The starting design is a nanobody that lies against the YjcQ protein of Butyricicoccus, largely by way of its framework.

Target sequence: MKLNTDLFRNVLLFLEAQSYYVSNCDGEIESMPVWFGKISEHFPNNDQAEVFYALKNLEQAGYINLTSCAADNAVSRCYVNCITFRGHEFIASVRNDDRWSGIKKALPAIRDYSIQAINAVAQGMTSAAITAYLQRNP

Starting binder sequence: EVQLVESGGGLVQPGGSLRLSCVGSGRGVKYESQGWYRQAPGQEPEFLARITDDGTTSYADSVKGRFTISRDLAKSTVYLQMDYLKPEDTAVYYCNAKLKEDKEKAWGQGTQVTVSS

In silico complex, binder last:
């Protein structure tokens, strides 16, 4: 199954917007996971299998802490416990829509759609912007 | 491993009642506490009710007098009786439990409650 890079980014942005903590009556902080059903419901135009594949790839990239359990050839539990530090760093690189559009336009030219390529293009765009700024303000 | 499954959600008219159930997996599992939470679209999650192993109950002010937590230890089930429901009670309702043995917390996937005026 091919990774949908828009879905990969947008699932992570959706997960960033979720609340992972709630206070109880004793003032204790409880962690509250984000279940796959809630995630999939937010992306009704994407097949559930595609959403699940994006979550597994986000986990493999080290961007989220995911619990998933397959039993009898079916996924029985799937929820996100948190976004990792690396996940937040990636979000910072790709949150801006214009920047994301630019990253996506560069990937076909280099014939590489991997997460490593996305990060490299994003870093290159930042370097180019800094260089252009410095050239204008000598 | 403990799994919790909520049921009893659905569509109800304002002023109506629902009873939510949360069934725990595994025989002989003992809970230190069990509770109910909810989250409406675009809102922060909200604590509703808690019952401890000694039977002590606690409620959020927003539902006190309308919601009642109870349990059936033989069935490993905790209930949330919700009376005088309002459109503002529309949300996904979640149960959780804290296990006595390892202090681990388990959460259910949630059940949708819709109060339609």
């Amino acid at each position: 199954m091919k990774l949908n890079t828009d879905l990969f980014r947008n699932v992570l942005l959706f997960l960033e917007a979720q609340s992972y903590y709630v206070s109880n009556c004793d003032g204790e902080i409880e962690s509250m996971p984000v279940w796959f059903g809630k995630i999939s419901e937010h992306f009704p135009n994407n097949d559930q299998a595609e959403v699940f594949y994006a979550l597994k790839n986000l986990e493999q990239a080290g961007y989220i802490n995911l619990t998933s359990c397959a039993a009898d050839n079916a996924v029985s539990r799937c929820y996100v416990n948190c976004i990792t530090f690396r996940g937040h760093e990636f979000i910072a690189s790709v949150r801006n829509d214009d920047r994301w559009s630019g990253i996506k336009k560069a990937l076909p030219a280099i014939r590489d759609y991997s997460i490593q390529a996305i990060n490299a293009v994003a870093q290159g765009m930042t370097s180019a912007a800094i260089t252009a700024y410095l050239q204008r303000n000598p | 491993e403990v799994q919790l499954v909520e049921s009893g959600g659905g569509l109800v008219q304002p002023g109506g009642s629902l009873r939510l159930s949360c069934v725990g997996s595994g025989r002989g599992v003992k809970y230190e506490s069990q509770g109910w939470y909810r989250q409406a679209p675009g809102q922060e999650p909200e604590f509703l009710a808690r019952i401890t192993d000694d039977g002590t109950t606690s409620y959020a002010d927003s539902v006190k007098g309308r919601f009642t937590i109870s349990r059936d230890l033989a069935k490993s089930t905790v209930y949330l009786q919700m009376d005088y429901l309002k459109p503002e009670d529309t949300a996904v309702y979640y149960c959780n439990a804290k296990l006595k043995e390892d202090k681990e917390k388990a959460w259910g996937q949630g059940t949708q409650v819709t109060v339609s005026s």

Numbering runs sequentially along each chain, with no antibody scheme. The binder's P45, Y94 and W107 gather around target M32, Y37 meets target V22, and F47 covers target N24 and C25. In CDR2, S58 rests against target C25 and R50 forms a salt bridge with target D26. Framework Y37 and the CDR3 residues N96 and K105 converge on target E30.

All structures and outcomes here are model predictions, and experiments might show otherwise.

## Round 1: CDR1 and CDR3

For the binder carrying S33R/N96H, predicted association with the target is favored over that of the starting design. S33 has no lasting contact, whereas the long, positive R33 forms salt bridges with target E28 and E30. H96 trades the asparagine's hydrogen bond to E30 for close packing, and binder Y37 also loses its bond to E30. The new charge pairing plausibly outweighs these losses, though neither replacement is tested alone. Both are carried forward.

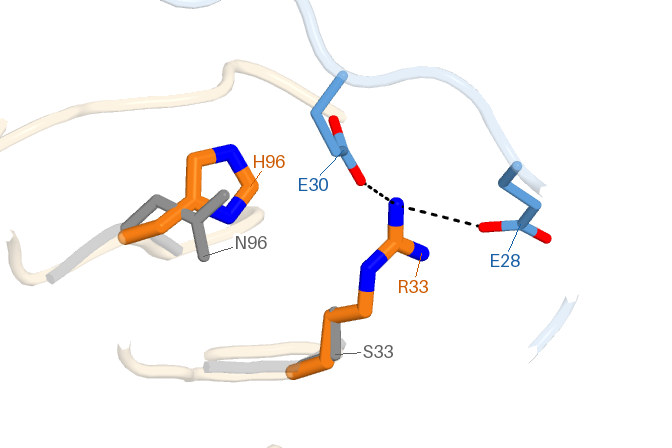
S33R/N96H beside target E28 and E30, with old side chains in gray, new ones in orange and target residues in blue. Throughout, dashed lines are the polar contacts of just the one model drawn; the discussion ignores those that don't recur across predictions.

## Round 2: neighbors in CDR3

Compared with the best design so far, K105R/A106R produces tighter predicted binding. K105 pairs only with target E30, while arginine's broad guanidinium group lets R105 engage both E28 and E30. R106 grazes target T67 and Y79, where alanine made no steady contact, and the backbone of binder W107 gains a hydrogen bond to Y79. Both replacements are kept.

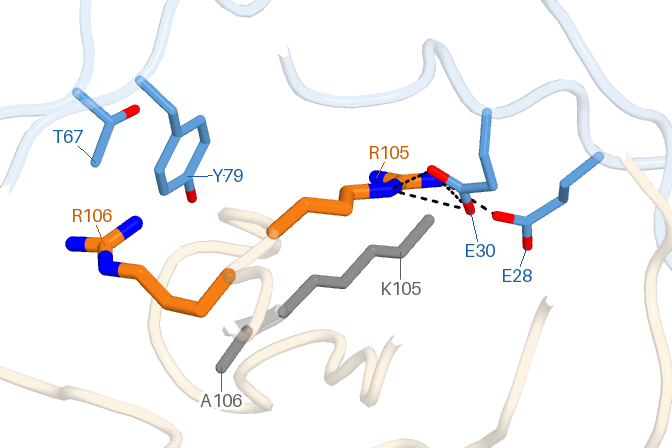
K105R/A106R with target E28, E30, T67 and Y79.

## Round 3: positions 58 and 98

In the computational screen, S58T/K98E is predicted to weaken binding greatly. T58 lies against target C25 just as serine does, but E98 gives up the lysine's salt bridge to target E28. Reversing a charge near this acidic patch is the likelier cause, although the added methyl group at 58 may contribute. The pair is dropped.

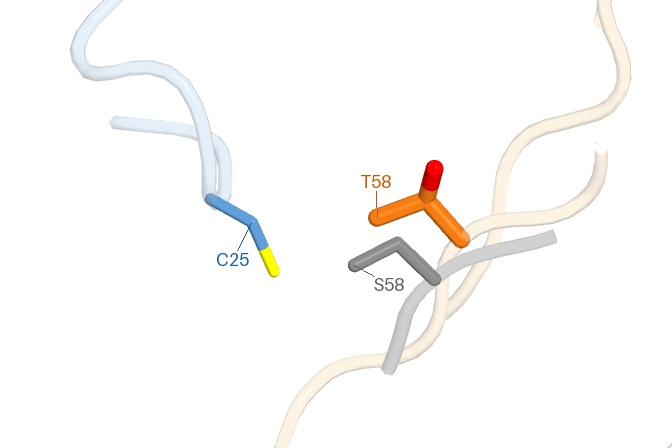
S58T next to target C25.

## Round 4: CDR2 and CDR3

With R50Y/H96N/R105H/R106N, predicted target binding is diminished. Y50 and H105 hydrogen-bond to target D26 and E30, respectively, in place of the arginines' salt bridges. N96 only brushes E30, which H96 by now both touches and hydrogen-bonds, and N106 keeps a faint contact with target Y79. Neutral polar groups appear to be incomplete substitutes for positive ones here, and none of the replacements is retained.

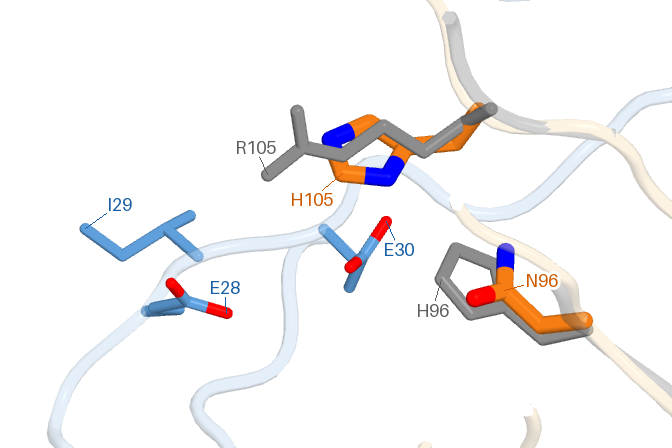
R105H/H96N near target E28, I29 and E30.

## Round 5: positions 50 and 105

With the best design so far as the baseline, R50F/R105N sharply lowers predicted affinity. The F50 ring spreads over target N24, C25 and D26 but cannot pair with the aspartate's charge. N105 offers a hydrogen bond to target E30 where arginine bridged E28 and E30. Binder K98 picks up a salt bridge to E30, apparently too little compensation, and both arginines stay.

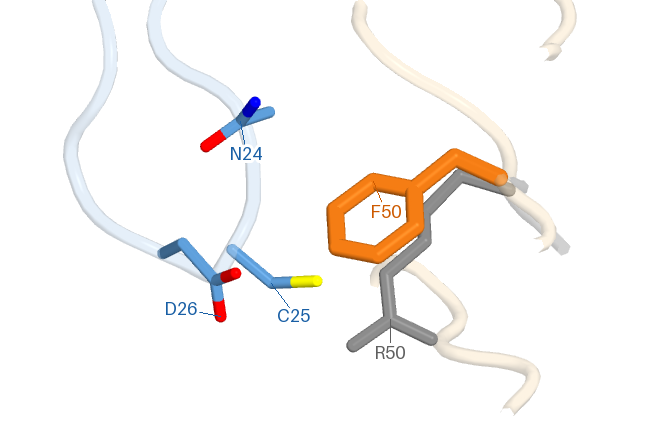
R50F against target N24, C25 and D26.

## Round 6: all three CDRs

For E32D/Q34R/D54S/E104R against the best design so far, the predicted binding advantage goes to the variant. None of the new side chains holds a steady target contact, and binder R33 loses its bridge to target E30, so direct contacts explain little. Shortening E32 does withdraw a negative charge from beside target E28, and the other replacements make the binder more positive, which may suit the acidic patch from a distance. All are carried forward, with R33 now paired with target D26.

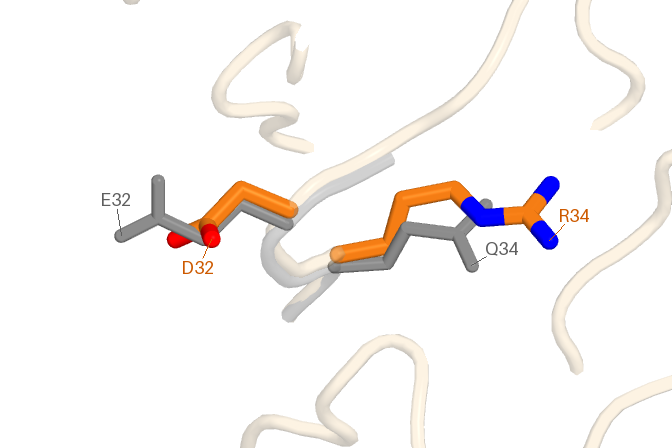
E32D/Q34R, with no target residue near enough to be drawn.

## Round 7: within CDR3

For the binder carrying K98E/R105P, modelled association is disfavored relative to the best design so far. Both positions lose their salt bridges. E98 sits close to the like charges of target E28 and E30, and P105 only skims E30 and Y79. Binder W107 also loses its hydrogen bond to the backbone of target S31. Repulsion and lost pairing probably both count, and the variant is set aside.

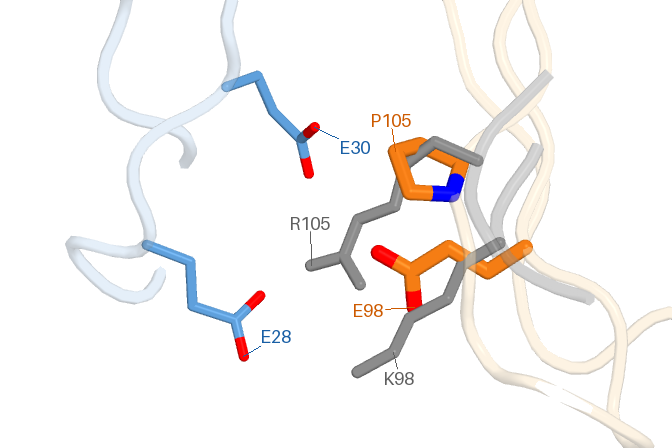
K98E/R105P near target E28 and E30.

## Round 8: positions 33 and 105

Compared with the best design so far, R33K/R105W produces much looser predicted binding. K33 preserves the salt bridge to target D26. The bulky W105 lies across target N24, C25 and E30 and hydrogen-bonds to D26, but the arginine's bridges to E28 and E30 are gone and the binder settles in a different position. Added surface does not seem to make up for charge, and the pair is rejected.

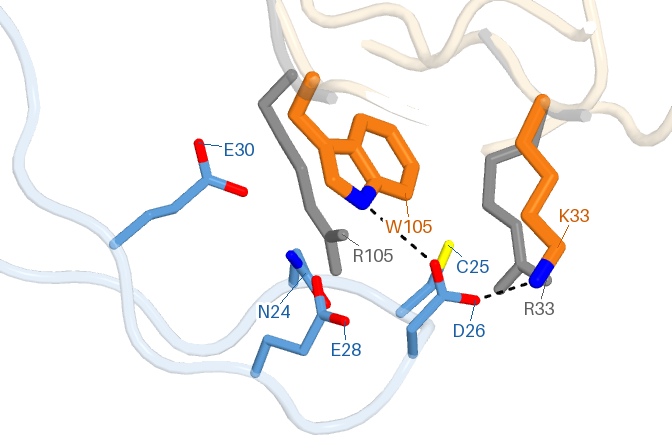
R33K/R105W with target N24, C25, D26, E28 and E30, the old binder superimposed on the new pose.

## Round 9: positions 50 and 98

R50Y/K98A is predicted to weaken binding severely. The replacements remove R50's salt bridge to target D26 and K98's to target E28. The model finds no reliable placement for this binder, so its new contacts cannot be described. Losing both charges is a reasonable explanation, and R50 and K98 remain.

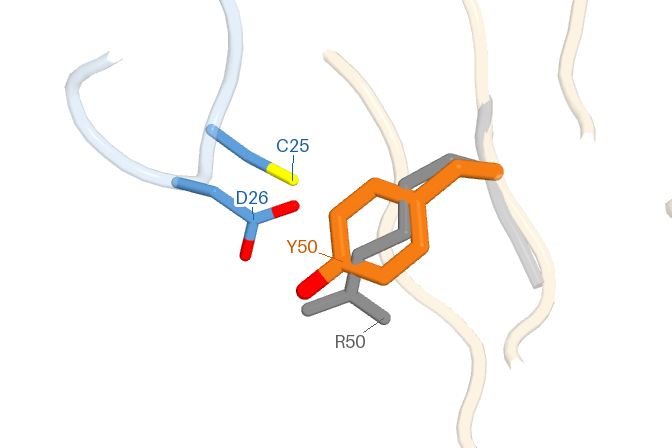
R50Y near target C25 and D26, with the variant superimposed on the earlier design's pose.

## Round 10: positions 50 and 106

With R50E/R106Q, computed binding is greatly diminished. E50 has the same charge as target D26, the arginine's former partner, and keeps only a light touch on target N24 and C25. Q106 loses the contact R106 makes with target T67, and binder F47 comes away from N24. The charge reversal probably unsettles this part of the interface, and neither replacement is adopted.

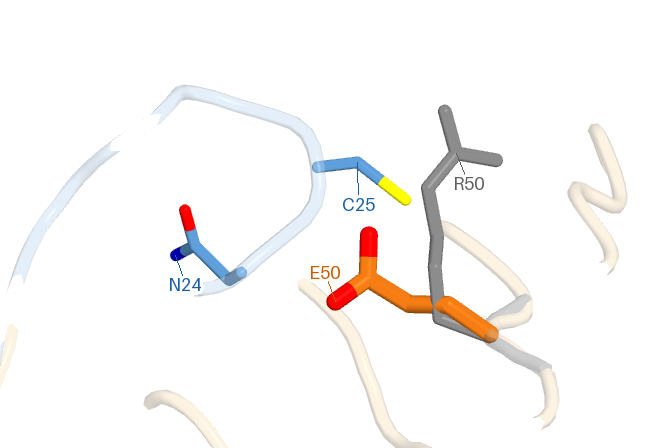
R50E beside target N24 and C25, the old binder overlaid on the new pose.

## Round 11: CDR1 and CDR3

Relative to the best design so far, R33D/R105Q lowers predicted affinity. D33 no longer engages target D26, as might be expected of one aspartate facing another. Q105 exchanges the arginine's salt bridges for glancing contacts with target E30, S31, Y79 and N81. Binder R50 gains a bridge to target E28, which may soften the loss, but the variant is not kept.

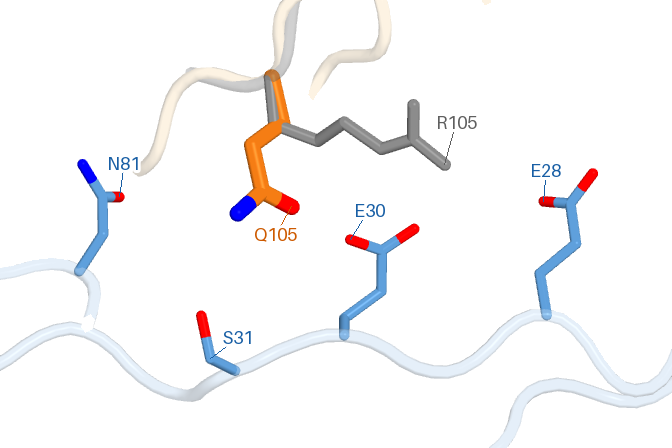
R105Q among target E28, E30, S31 and N81.

## Round 12: neighbors in CDR3

For R105H/R106W against the best design so far, the predicted advantage lies heavily with the existing design. Rings take the place of the arginines that bridge target E28 and E30 and rest on target T67. The variant cannot be positioned with confidence, so lost charge and added bulk remain only possible causes. It is discarded.

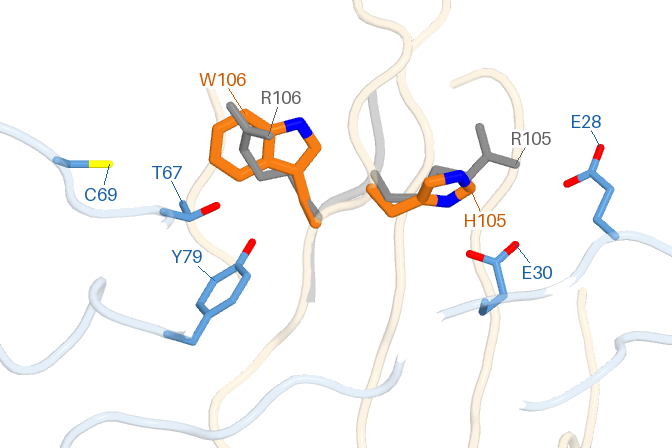
R105H/R106W with target E28, E30, T67, C69 and Y79.

## Round 13: positions 58 and 106

For the binder carrying S58F/R106K, predicted association is strongly disfavored relative to the best design so far. F58 still meets target C25, with no new partner for its ring. K106 keeps the positive charge but loses target T67, and the backbone hydrogen bond from binder W107 to target Y79 disappears. Side-chain shape may therefore matter at either position. Both replacements are dropped.

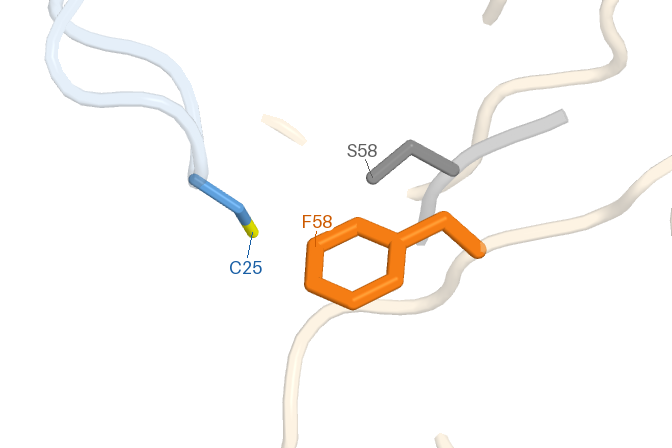
S58F against target C25.

## Round 14: positions 33 and 105

Compared with the best design so far, R33N/R105N produces far looser modelled binding. N33 lets go of target D26, and N105 touches target E30 without the salt bridges to it or E28. Asparagine is probably too short, as well as uncharged, to stand in for these arginines. The contacts do not clearly explain why this pair fares worse than R33D/R105Q, and it too is set aside.

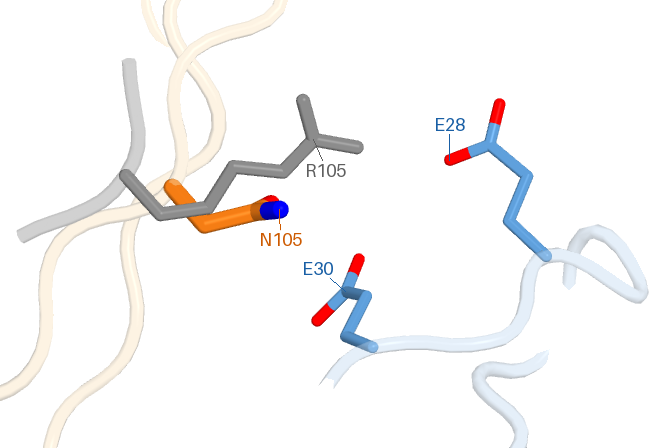
R105N near target E28 and E30.

## Round 15: within CDR2

The screen predicts that R50L/S58P weakens binding substantially. L50 leans on target N24, abandoning C25 and the salt bridge to D26, while P58 stays against C25. The binder moves on the target, and R105 loses its bridge to target E28. Either the missing charge or proline's backbone constraint could lie behind this, and neither replacement is retained.

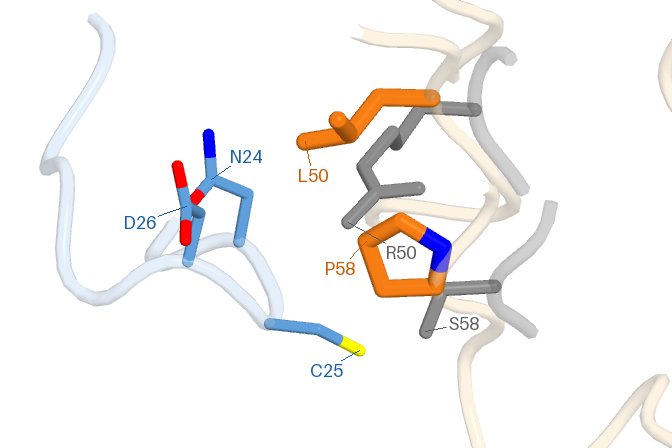
R50L/S58P with target N24, C25 and D26.

## Round 16: CDR2 and CDR3

With R50K/S58A/K98R/R105H, predicted binding is much diminished. K50 forms salt bridges with target D26 and E28, but A58 has only a faint contact with target C25. R98 fails to keep the lysine's bridge to E28, and H105 is left with a hydrogen bond to target E30. Binder R33 switches from D26 to E30. Placement of charge seems to matter as well as its sign, and the set is rejected.

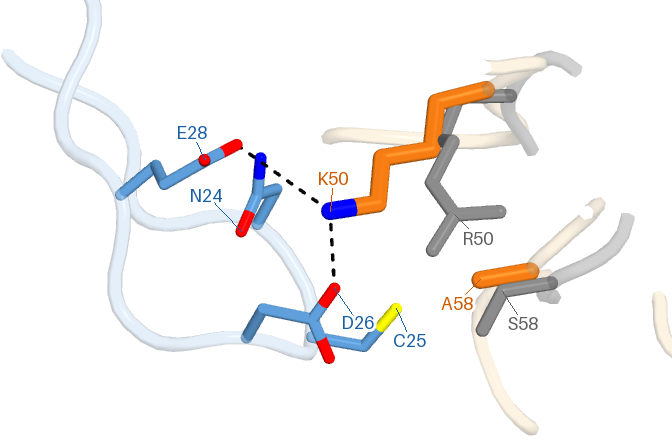
R50K/S58A beside target N24, C25, D26 and E28.

## Round 17: positions 105 and 106

With the best design so far as the baseline, R105G/R106D greatly lowers predicted affinity. Neither new residue holds on to the target, so the bridges to target E28 and E30 and the contact with T67 vanish, and the binder adopts another orientation. Glycine's flexibility and the added negative charge may compound the loss. The pair is not adopted.

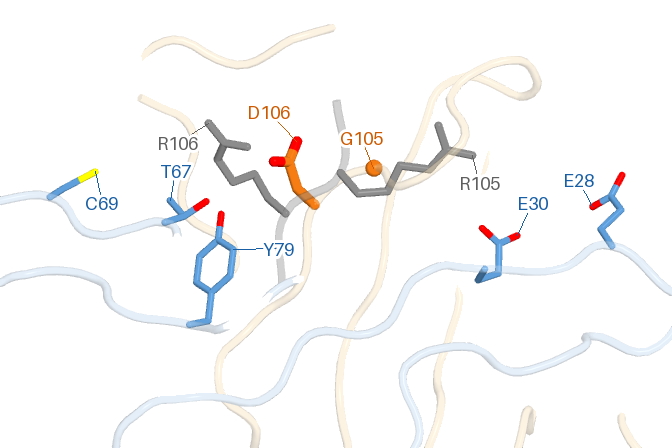
R105G/R106D with target E28, E30, T67, C69 and Y79.

## The resulting design

The best design overall comes from round 6 and carries E32D/S33R/Q34R/D54S/N96H/E104R/K105R/A106R. Its interface is modelled with confidence, and its predicted binding is far better than that of the start.

Final binder sequence: EVQLVESGGGLVQPGGSLRLSCVGSGRGVKYDRRGWYRQAPGQEPEFLARITDSGTTSYADSVKGRFTISRDLAKSTVYLQMDYLKPEDTAVYYCHAKLKEDKRRRWGQGTQVTVSS

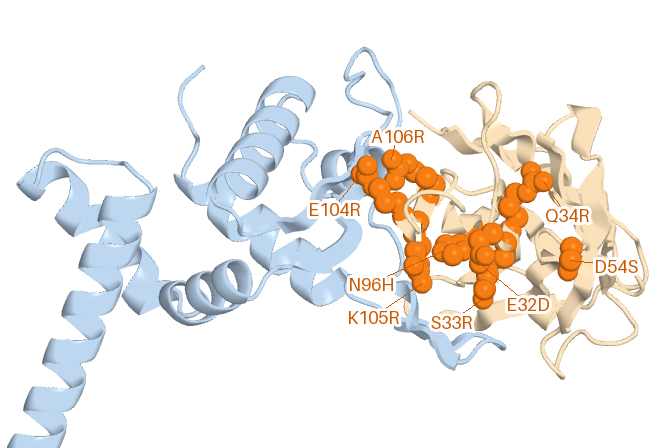
The whole final complex, with the target in pale blue, the binder in pale orange and side chains that differ from the start as orange spheres.

## What the target wants

The predictions favor long, positive side chains facing the target's acidic D26, E28 and E30. Binder R33 and R50 pair with D26, K98 with E28, and R105 with both E28 and E30, while H96 adds a hydrogen bond to E30. At the margins they favor serine at binder position 58, against target C25, and arginine at 106, against target T67. Because replacements always come in groups, each of these preferences is an inference.

The framework supplies the rest of the modelled interface and is never varied. Its Y37, P45, F47, Y94 and W107 offer aromatic and nonpolar surface to target Y20, V22, N24, C25, M32 and P33, with W107 also hydrogen-bonding to target S31 and Y79.

The predictions disfavor acidic residues near the target's carboxylates, and neutral or aromatic substitutes for the salt-bridging side chains, even when these touch more residues. Lysine and arginine should not be assumed interchangeable. A more positive binder surface around the acidic patch appears to be favored, provided the direct charge pairs stay within reach of their partners.